# Side-chain changes in a minibinder against 5-formyltetrahydrofolate cyclo-ligase

This site on 5-formyltetrahydrofolate cyclo-ligase from Corynebacterium bovis posed a mixed chemical problem. A binder had to meet an arginine-rich helical surface, a tyrosine near several nonpolar side chains, and a glycine-rich loop that offered mostly backbone. Variants of a 92-residue helical minibinder were tried in turn, each made from the best design so far. Structures and binding effects alike were computed, so they are plausible estimates rather than measurements.

Target sequence: MNAVNDRTAVDGRKADLRREVHAGRRTRGDDERLRRDRLIHHHLADRLARGVVPGAGPLPSRRTPPTVAAFCPLPGEPGGHDLPEVLRGLGARVVLPRVRAAGTPLEWYTYTGPEALTRGAYGIREPLATTPVDVSSEVDVVLVPALAVGADGARLGQGGGYYDRTLADRDGRGTVWAVVDHEEFLTDVPATPLDLRVDGVVTDRGVTTFAGRRHRGRAPHHH

Starting binder sequence: MSKKVLRAFQDYQIEVVPYALGGGELEDLKEATKEYREFLEEQLKNGVSDPKERKKVKQMLKIVKKIERDAGKDAKKLQKNFEKVEDIVYAD

Backbone model:
């Protein structure tokens, strides 16, 4: 089977999985969404307090608060409406994405509170475009939306490629975690080599990290 | 607007956004739009009695029919019309 046929088959499996995840999310009631989001917030709070980077202290004890790149969840998306404000309340410097144009990398701006959000396209909330933040050099952890995450760190997004393009050249600085419901953390998720792989997954059941699955050309004798 | 109509809008939004961002399938947009249109029609038939809410649902239905007719043809028109529906559903 040639490379073109392999990509077409993967794309078909991705589309099927996206439909399955969307259908599952539609069946969850508002109370269940809220309960899961509170658990996600709890697990984020606990993990950020213990330190994101090995050897780092809890957030309240740090001299420089960590910078967290997050997102503004839509209704029904894991993480909940208040995700940026929850992170800010934990003491993080929060940056949020803004779509500049289709097919381009995301731009990032500091979130200073609910008044710093405006309505973007299709009701997606986005930050006021003040001073850009360089996510490749100024961010300790990136929280990304996802529809599914595989045990090997493969991420299925909405399909626009924004996070894949934005994070392609990070060179492994900082930590990338996807936020999904526990049912969306799967044994296997269809992916290509060009798809973003995450360093961990946050669900309503906890945080899982993927040690040793993301390589940046380190010498083999370390593994 | 009733919680039922608002929730159905939010379910519709979940299906529209992936298409709008370039990752969703046109067929999924069309199916979600048809489902929301049918939901709004049922609300006018059997679900909503308040005259102010009925007026808003009729306005939304007119726009959703335009979205259904024009699906896949013009991204700016999709955005404009979807945001009009959103404005109505959240109006005081």
């Amino acid at each position: 089977m040639n490379a073109v046929n392999d990509r077409t088959a993967v794309d078909g499996r991705k589309a099927d999985l996206r439909r399955e995840v969307h259908a599952g999310r539609r069946t969850r009631g508002d109370d269940e969404r809220l309960r899961r989001d509170r658990l996600i917030h709890h697990h984020l709070a606990d993990r950020l307090a213990r330190g994101v980077v090995p050897g780092a202290g809890p957030l309240p004890s740090r001299r420089t608060p960590p910078t967290v790149a997050a997102f503004c969840p839509l209704p029904g998306e894991p993480g909940g409406h208040d995700l940026p404000e929850v992170l800010r309340g934990l003491g993080a410097r929060v940056v949020l994405p803004r779509v500049r144009a289709a097919g381009t990398p995301l731009e990032w701006y500091t979130y200073t509170g609910p008044e710093a959000l405006t309505r973007g396209a299709y009701g997606i909330r986005e930050p006021l475009a003040t001073t850009p933040v360089d996510v490749s050099s100024e961010v300790d952890v990136v929280l990304v939306p996802a529809l599914a995450v595989g045990a090997d760190g493969a991420r299925l997004g909405q399909g626009g490629g924004y996070y894949d393009r934005t994070l392609a050249d990070r060179d492994g600085r900082g930590t990338v975690w996807a936020v999904v419901d526990h049912e969306e953390f799967l044994t296997d998720v269809p992916a290509t080599p060009l798809d973003l792989r995450v360093d961990g997954v946050v669900t309503d059941r906890g945080v899982t990290t993927f040690a040793g699955r993301r390589h940046r050309g380190r010498a083999p004798h370390h593994h | 607007m009733s919680k039922k109509v608002l929730r159905a809008f939010q379910d519709y939004q979940i299906e529209v956004v992936p298409y709008a961002l370039g990752g969703g399938e046109l067929e999924d947009l069309k199916e979600a739009t048809k489902e929301y249109r049918e939901f709004l029609e049922e609300q006018l038939k059997n679900g909503v009695s308040d005259p102010k809410e009925r007026k808003k649902v009729k306005q939304m239905l007119k726009i959703v029919k335009k979205i259904e007719r024009d699906a896949g043809k013009d991204a700016k028109k999709l955005q404009k019309n979807f945001e009009k529906v959103e404005d109505i559903v959240y109006a005081d």

Binder helix 1 initially ran from target R26 and D30, past H22, L74 and P75, to Y122 and Y162. Helix 2 reached target R19, while helix 4 lay against target R119 and Y122.

## Helices 1 and 4 across the site

The P18D variant came out far ahead in the prediction. In helix 1, the proline had rested against target H22 and Q158. Aspartate kept the H22 contact and formed a salt bridge with target R18, while binder Q13, E15 and V17 gained contacts with target L74, H22 and I124, respectively. Proline lacks the amide hydrogen used in helical hydrogen bonding, so the benefit may have come from a better-seated helix, a more suitable polar side chain, or both. P18D was carried forward.

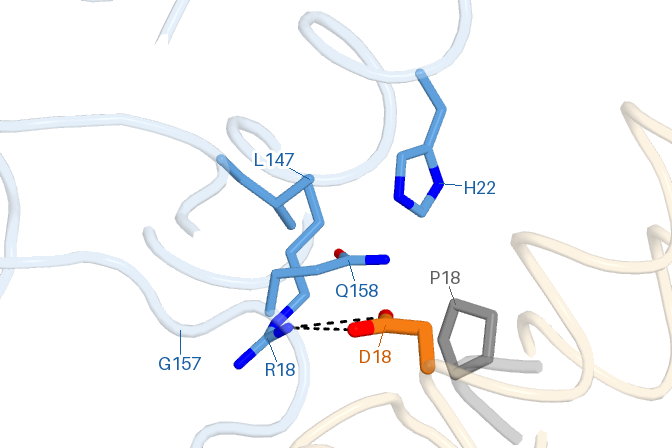
P18D beside target R18, H22 and Q158, with the old side chain gray, the new one orange and target residues blue. Each close-up shows one of several predicted models, with close polar atoms joined by dashes; the description keeps to bonds found in a majority of the models.

K3R/E86V was predicted to boost binding. Lysine at position 3 in helix 1 had no consistent partner, whereas arginine formed a salt bridge with target D30. In helix 4, valine gave up the glutamate's salt bridge with target R119 and settled against G123, where the lack of a side chain allows a close approach. Neither change could be credited separately, and both entered the best design so far.

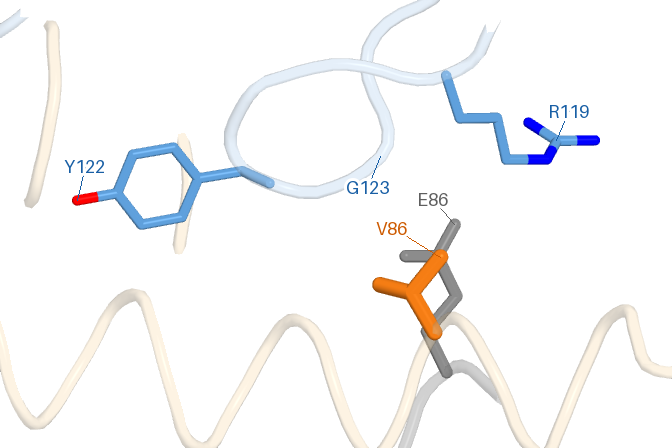
E86V with target R119, Y122 and G123.

## The end of helix 1 and the adjoining loop

L21F left predicted binding about the same and was not kept. The helix 1 leucine had touched target V99 and Y122, with a backbone hydrogen bond to G160. Phenylalanine preserved these and also reached target I124, G159 and Y162, but the broader contact brought no evident benefit.

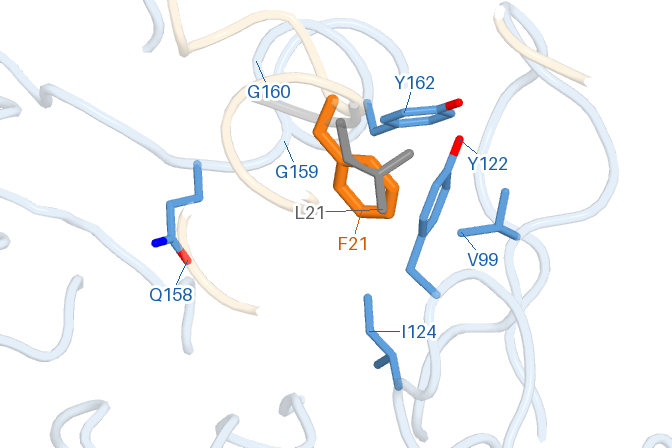
L21F among target V99, Y122, I124, G159, G160 and Y162.

The R3Y/E25D variant came out behind in the prediction and was dropped. Tyrosine replaced the salt bridge to target D30 with a hydrogen bond. In the binder loop, the shorter acid at position 25 still paired with target R19 but no longer touched A15. Binder R7 also lost its hydrogen bonds to the backbone of target R26 and R28, so a looser start to helix 1 was one possible cause.

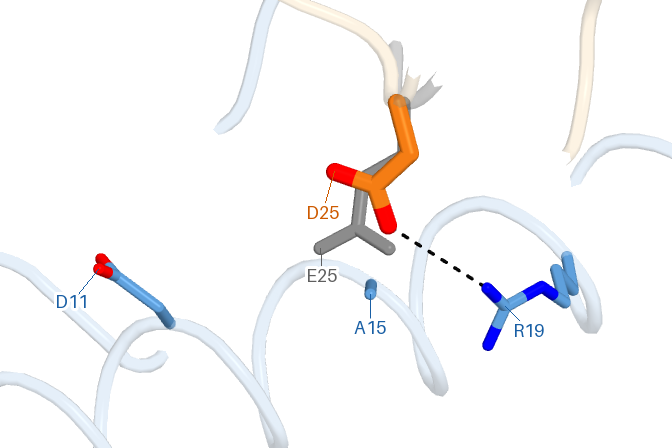
E25D near target A15 and R19.

## Contacts with the target's loops

With Q10E/E83D, the design came out ahead in the prediction. Position 10 in helix 1 stayed against target P75. In helix 4, aspartate kept the hydrogen bond to the backbone of target Y122 but gave up the glutamate's packing against A121 and Y122. Binder G23 gained a backbone hydrogen bond with target Q158. That bond, or extra negative charge near an arginine-rich surface, may have helped. Both changes were carried forward, in a model where binder D18 no longer held its salt bridge to target R18.

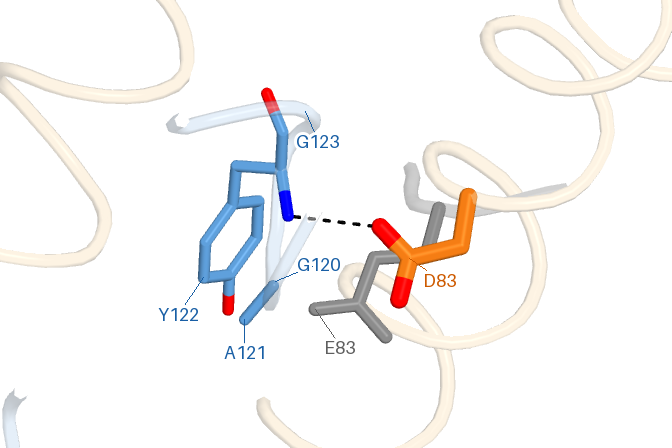
E83D beside target G120, A121, Y122 and G123.

G22L/Y90W was predicted to diminish binding sharply and was discarded. The binder's loop glycine had only grazed target Q158, G159 and G160, whereas leucine lay against Q158. Tryptophan in helix 4 met target R119 as tyrosine had. Binder G23 lost its bond to target Q158, and binder E25 its salt bridge to target R19. Glycine permits backbone angles that leucine disfavors, so the loop may have been distorted, although the bulkier tryptophan could also have contributed.

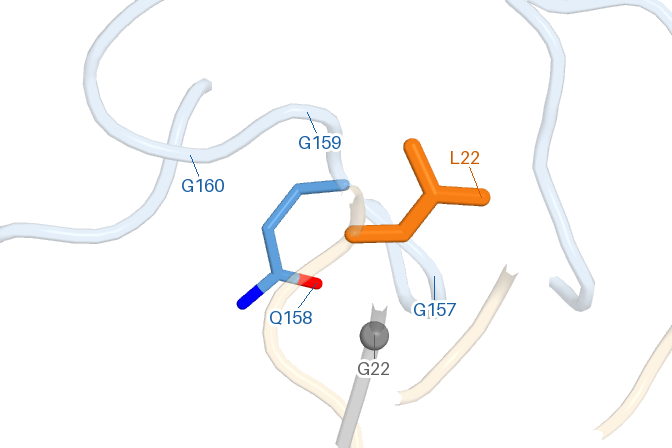
G22L beside target G157, Q158, G159 and G160.

L21A made little difference to the prediction, and leucine stayed. In the best design so far, it contacted target Y122. Alanine instead touched target Q158 and formed a backbone hydrogen bond with G160, while the backbone of binder G23 bonded to target R18. Since phenylalanine had also been neutral, side-chain size seemed to matter little here.

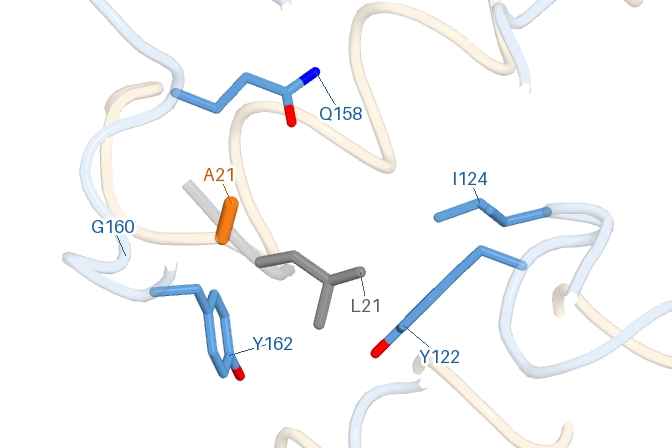
L21A with target Y122, I124, Q158, G160 and Y162.

R3V/F82Q fell behind in the prediction and was set aside. Valine lost the salt bridge to target D30 and found no other partner, and binder R7 again lost its bonds to the backbone of target R26 and R28. In helix 4, glutamine still touched target Y122, but without phenylalanine's aromatic surface. The resemblance to R3Y/E25D suggested that binder R3 helped secure helix 1, though neither variant isolated it.

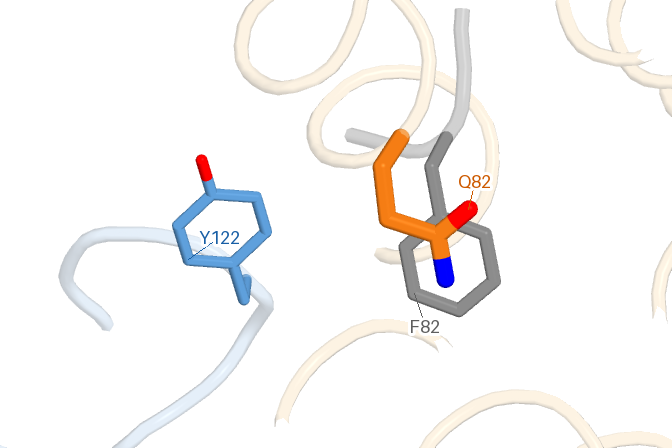
F82Q next to target Y122.

## The middle of helix 1 and the face of helix 4

The E15M/D83E variant came out about level in the prediction and was not adopted. Methionine in helix 1 exchanged a salt bridge with target R26 for contact with H22. Glutamate at position 83 kept the bond to the backbone of target Y122 and regained contact with A121. Binder D18 recovered its salt bridge to target R18, while the binder loop lost its links to target Q158 and R19, so gains and losses may have cancelled.

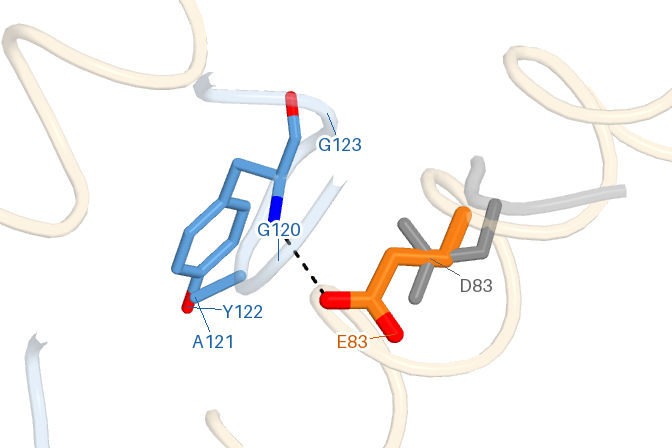
D83E beside target G120, A121, Y122 and G123.

D18N/L21M had no clear effect on predicted binding and was not retained. Asparagine stayed against target H22 and added a hydrogen bond to it. Methionine extended beyond the leucine's contact with target Y122 to V99, I124 and Y162. As with phenylalanine, wider nonpolar contact from position 21 came without an apparent advantage.

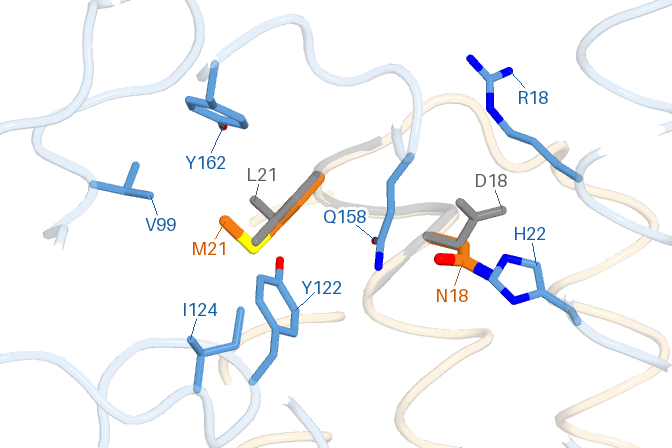
D18N/L21M with target R18, H22, V99, Y122, I124 and Y162.

E10L was predicted to diminish binding, so glutamate remained. Both side chains lay against target P75, a seemingly suitable partner for leucine. However, binder R7 lost its bonds to the backbone of target R26 and R28, and binder G23 its bond to target Q158, even as binder D18 gained polar contacts with target R18 and H22. The acid may have helped position helix 1 through longer-range attraction, since the local contact did not explain the result.

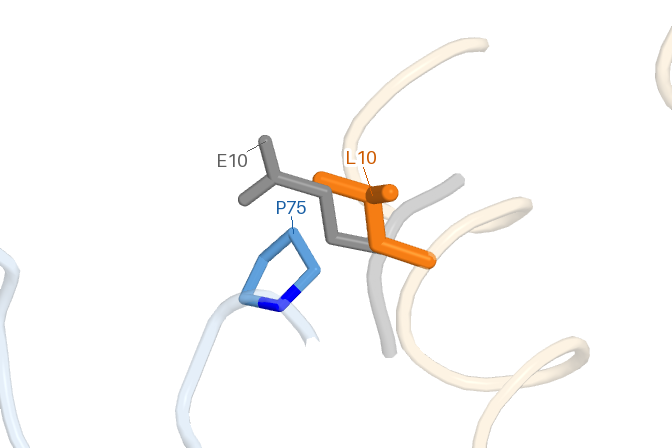
E10L next to target P75.

For Q79E, the prediction was essentially unchanged, and glutamine was kept. Amide and acid have similar shapes, and each rested against target A121 and Y122 from helix 4. This position appeared indifferent to the added charge.

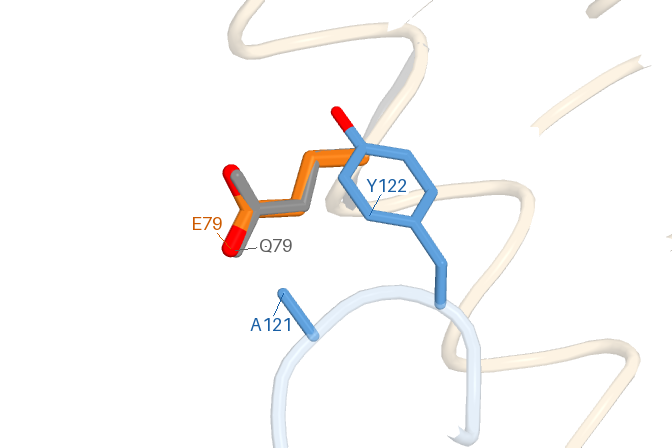
Q79E with target A121 and Y122.

Q13Y/Y90D came out far behind in the prediction and was rejected. Tyrosine in helix 1 preserved the glutamine's contact with target L74 and its bond to the Y122 backbone, and also reached P75. Aspartate at position 90 replaced aromatic packing against target R119 with a salt bridge. Despite these additions, binder V17 parted from target I124, and binder V86 from target G123. The larger residue at 13 may have wedged the surfaces apart, or the ring at 90 may have been needed.

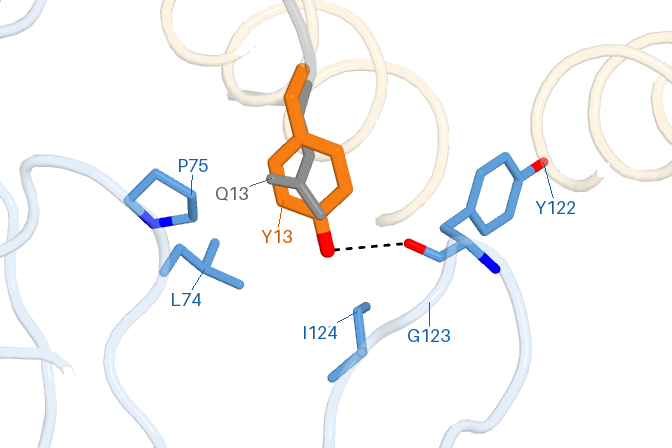
Q13Y among target L74, P75, Y122, G123 and I124.

## The surface around target H22

D18N alone was about neutral in the prediction and was not carried forward. Aspartate had lain against target H22, whereas asparagine only brushed R18, H22 and Q158. Negative charge thus seemed dispensable here, suggesting that the earlier gain from P18D owed more to removing proline than to forming a salt bridge.

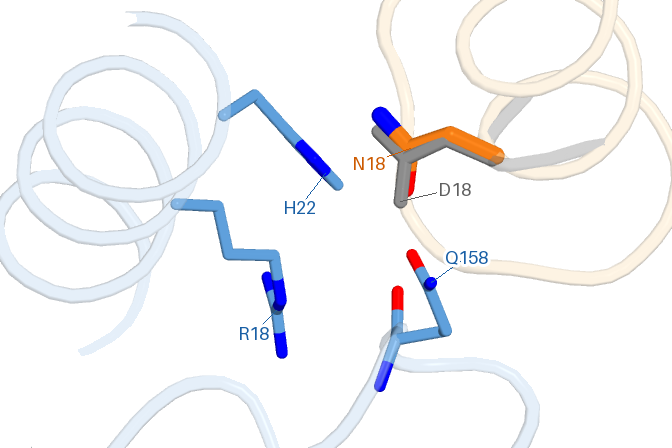
D18N near target R18, H22 and Q158.

The combination E15M/D18N also stayed level in the prediction and was not kept. Methionine again traded the salt bridge with target R26 for contact with H22, and asparagine made only glancing contact. Binder E35 now paired with target R26, which may have offset the removal of acids from helix 1.

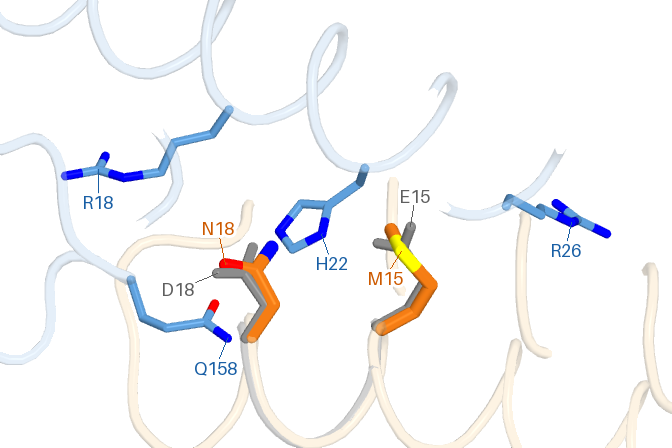
E15M/D18N with target R18, H22, R26 and Q158.

By itself, E15M left predicted binding much as it was, and glutamate stayed. The side chain moved from target R26 to H22, which binder I14 ceased to touch, and binder D18 gained polar contacts with target R18 and H22. Because E15M was neutral with or without D83E, either acid seemed adequate at position 83. That pointed indirectly to Q10E as the useful part of Q10E/E83D.

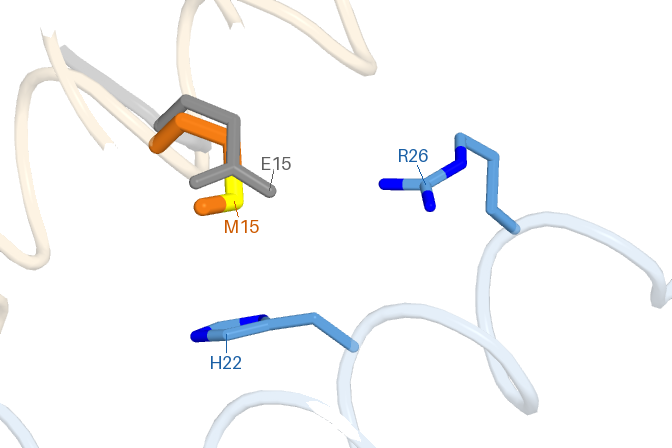
E15M beside target H22 and R26.

I14Q was predicted neither to boost nor to diminish binding appreciably, and it was not adopted. The helix 1 isoleucine had leaned on target H22, while glutamine hydrogen-bonded to the backbone of target P75. Binder E15 and D18 made new contacts with target H22, possibly compensating for the lost nonpolar surface.

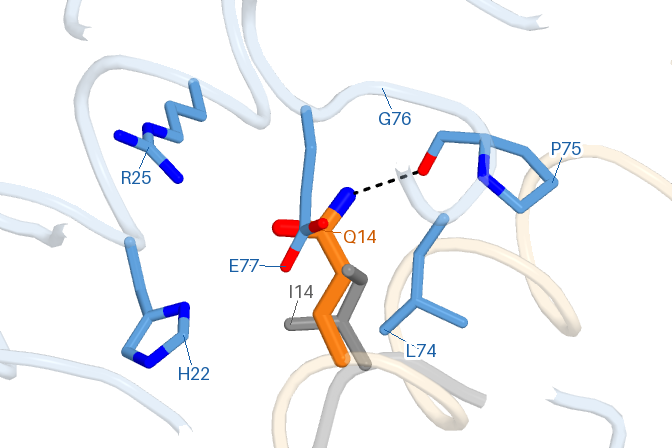
I14Q among target H22, R25, L74, P75 and G76.

## Helix 4 beside target Y122

The A75F/Q79I variant came out behind in the prediction and was dropped. Alanine had skimmed target Y122, and the larger phenylalanine found no lasting contact. Isoleucine kept the glutamine's contact with target Y122 but lost A121. Binder V16 and L21 also separated from target Y122, suggesting that one or both helix 4 changes disturbed the fit around that ring.

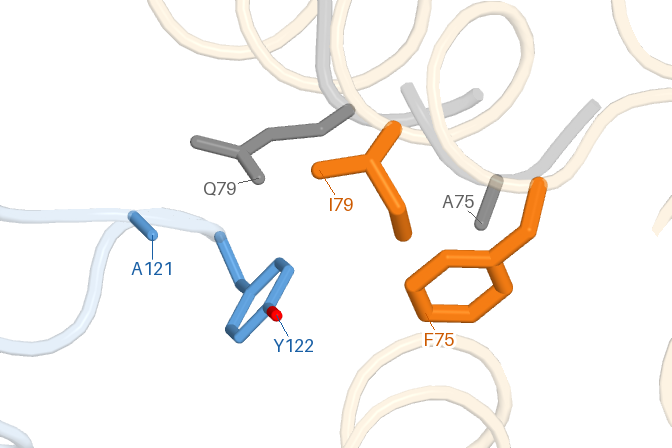
A75F/Q79I with target A121 and Y122.

## The whole interface

The best design overall carried K3R/Q10E/P18D/E83D/E86V. It came out far ahead of the starting binder in the prediction, and its interface was modelled with confidence.

Final binder sequence: MSRKVLRAFEDYQIEVVDYALGGGELEDLKEATKEYREFLEEQLKNGVSDPKERKKVKQMLKIVKKIERDAGKDAKKLQKNFDKVVDIVYAD

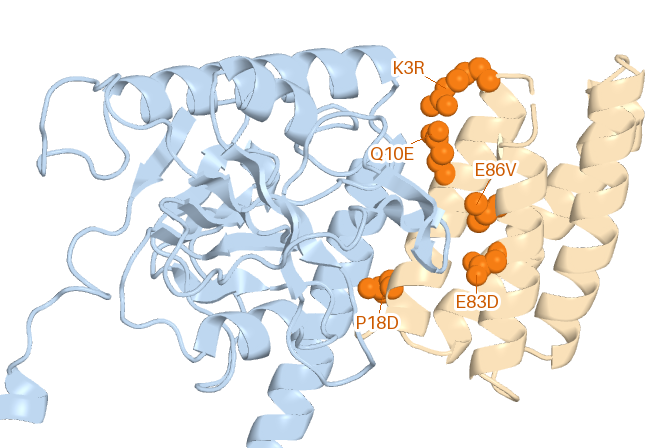
The final complex, with the target pale blue, the binder pale orange and side chains that differ from the start as orange spheres.

Along binder helix 1, the predictions favored arginines at positions 3 and 7 facing target D30, with R7 also bonding to the backbone of target R26 and R28. Every variant that lost those backbone bonds fell behind. Binder position 10 favored glutamate over leucine, and position 18 favored a small polar residue, aspartate or asparagine, in place of proline.

Around target Y122, the favored design combined backbone-directed hydrogen bonds from binder Q13 and an acid at 83 with packing from binder V16, A20, Q79 and F82. Binder V17 covered target L74 and I124, binder V86, D87 and Y90 met target R119, and binder E25 and D28 paired with target R19. Most of these roles were not tested individually. Binder positions 14, 15 and 21 tolerated quite different side chains, and 79 accepted glutamate.

The predictions argued most strongly against replacing the binder's loop G22 or its Q13 with a bulky residue while also changing Y90. They also disfavored the paired changes that removed binder R3 or put larger nonpolar groups at 75 and 79. Overall, they favored preserving the arginine anchor and the close fit around target Y122 over simply adding hydrophobic surface or salt bridges.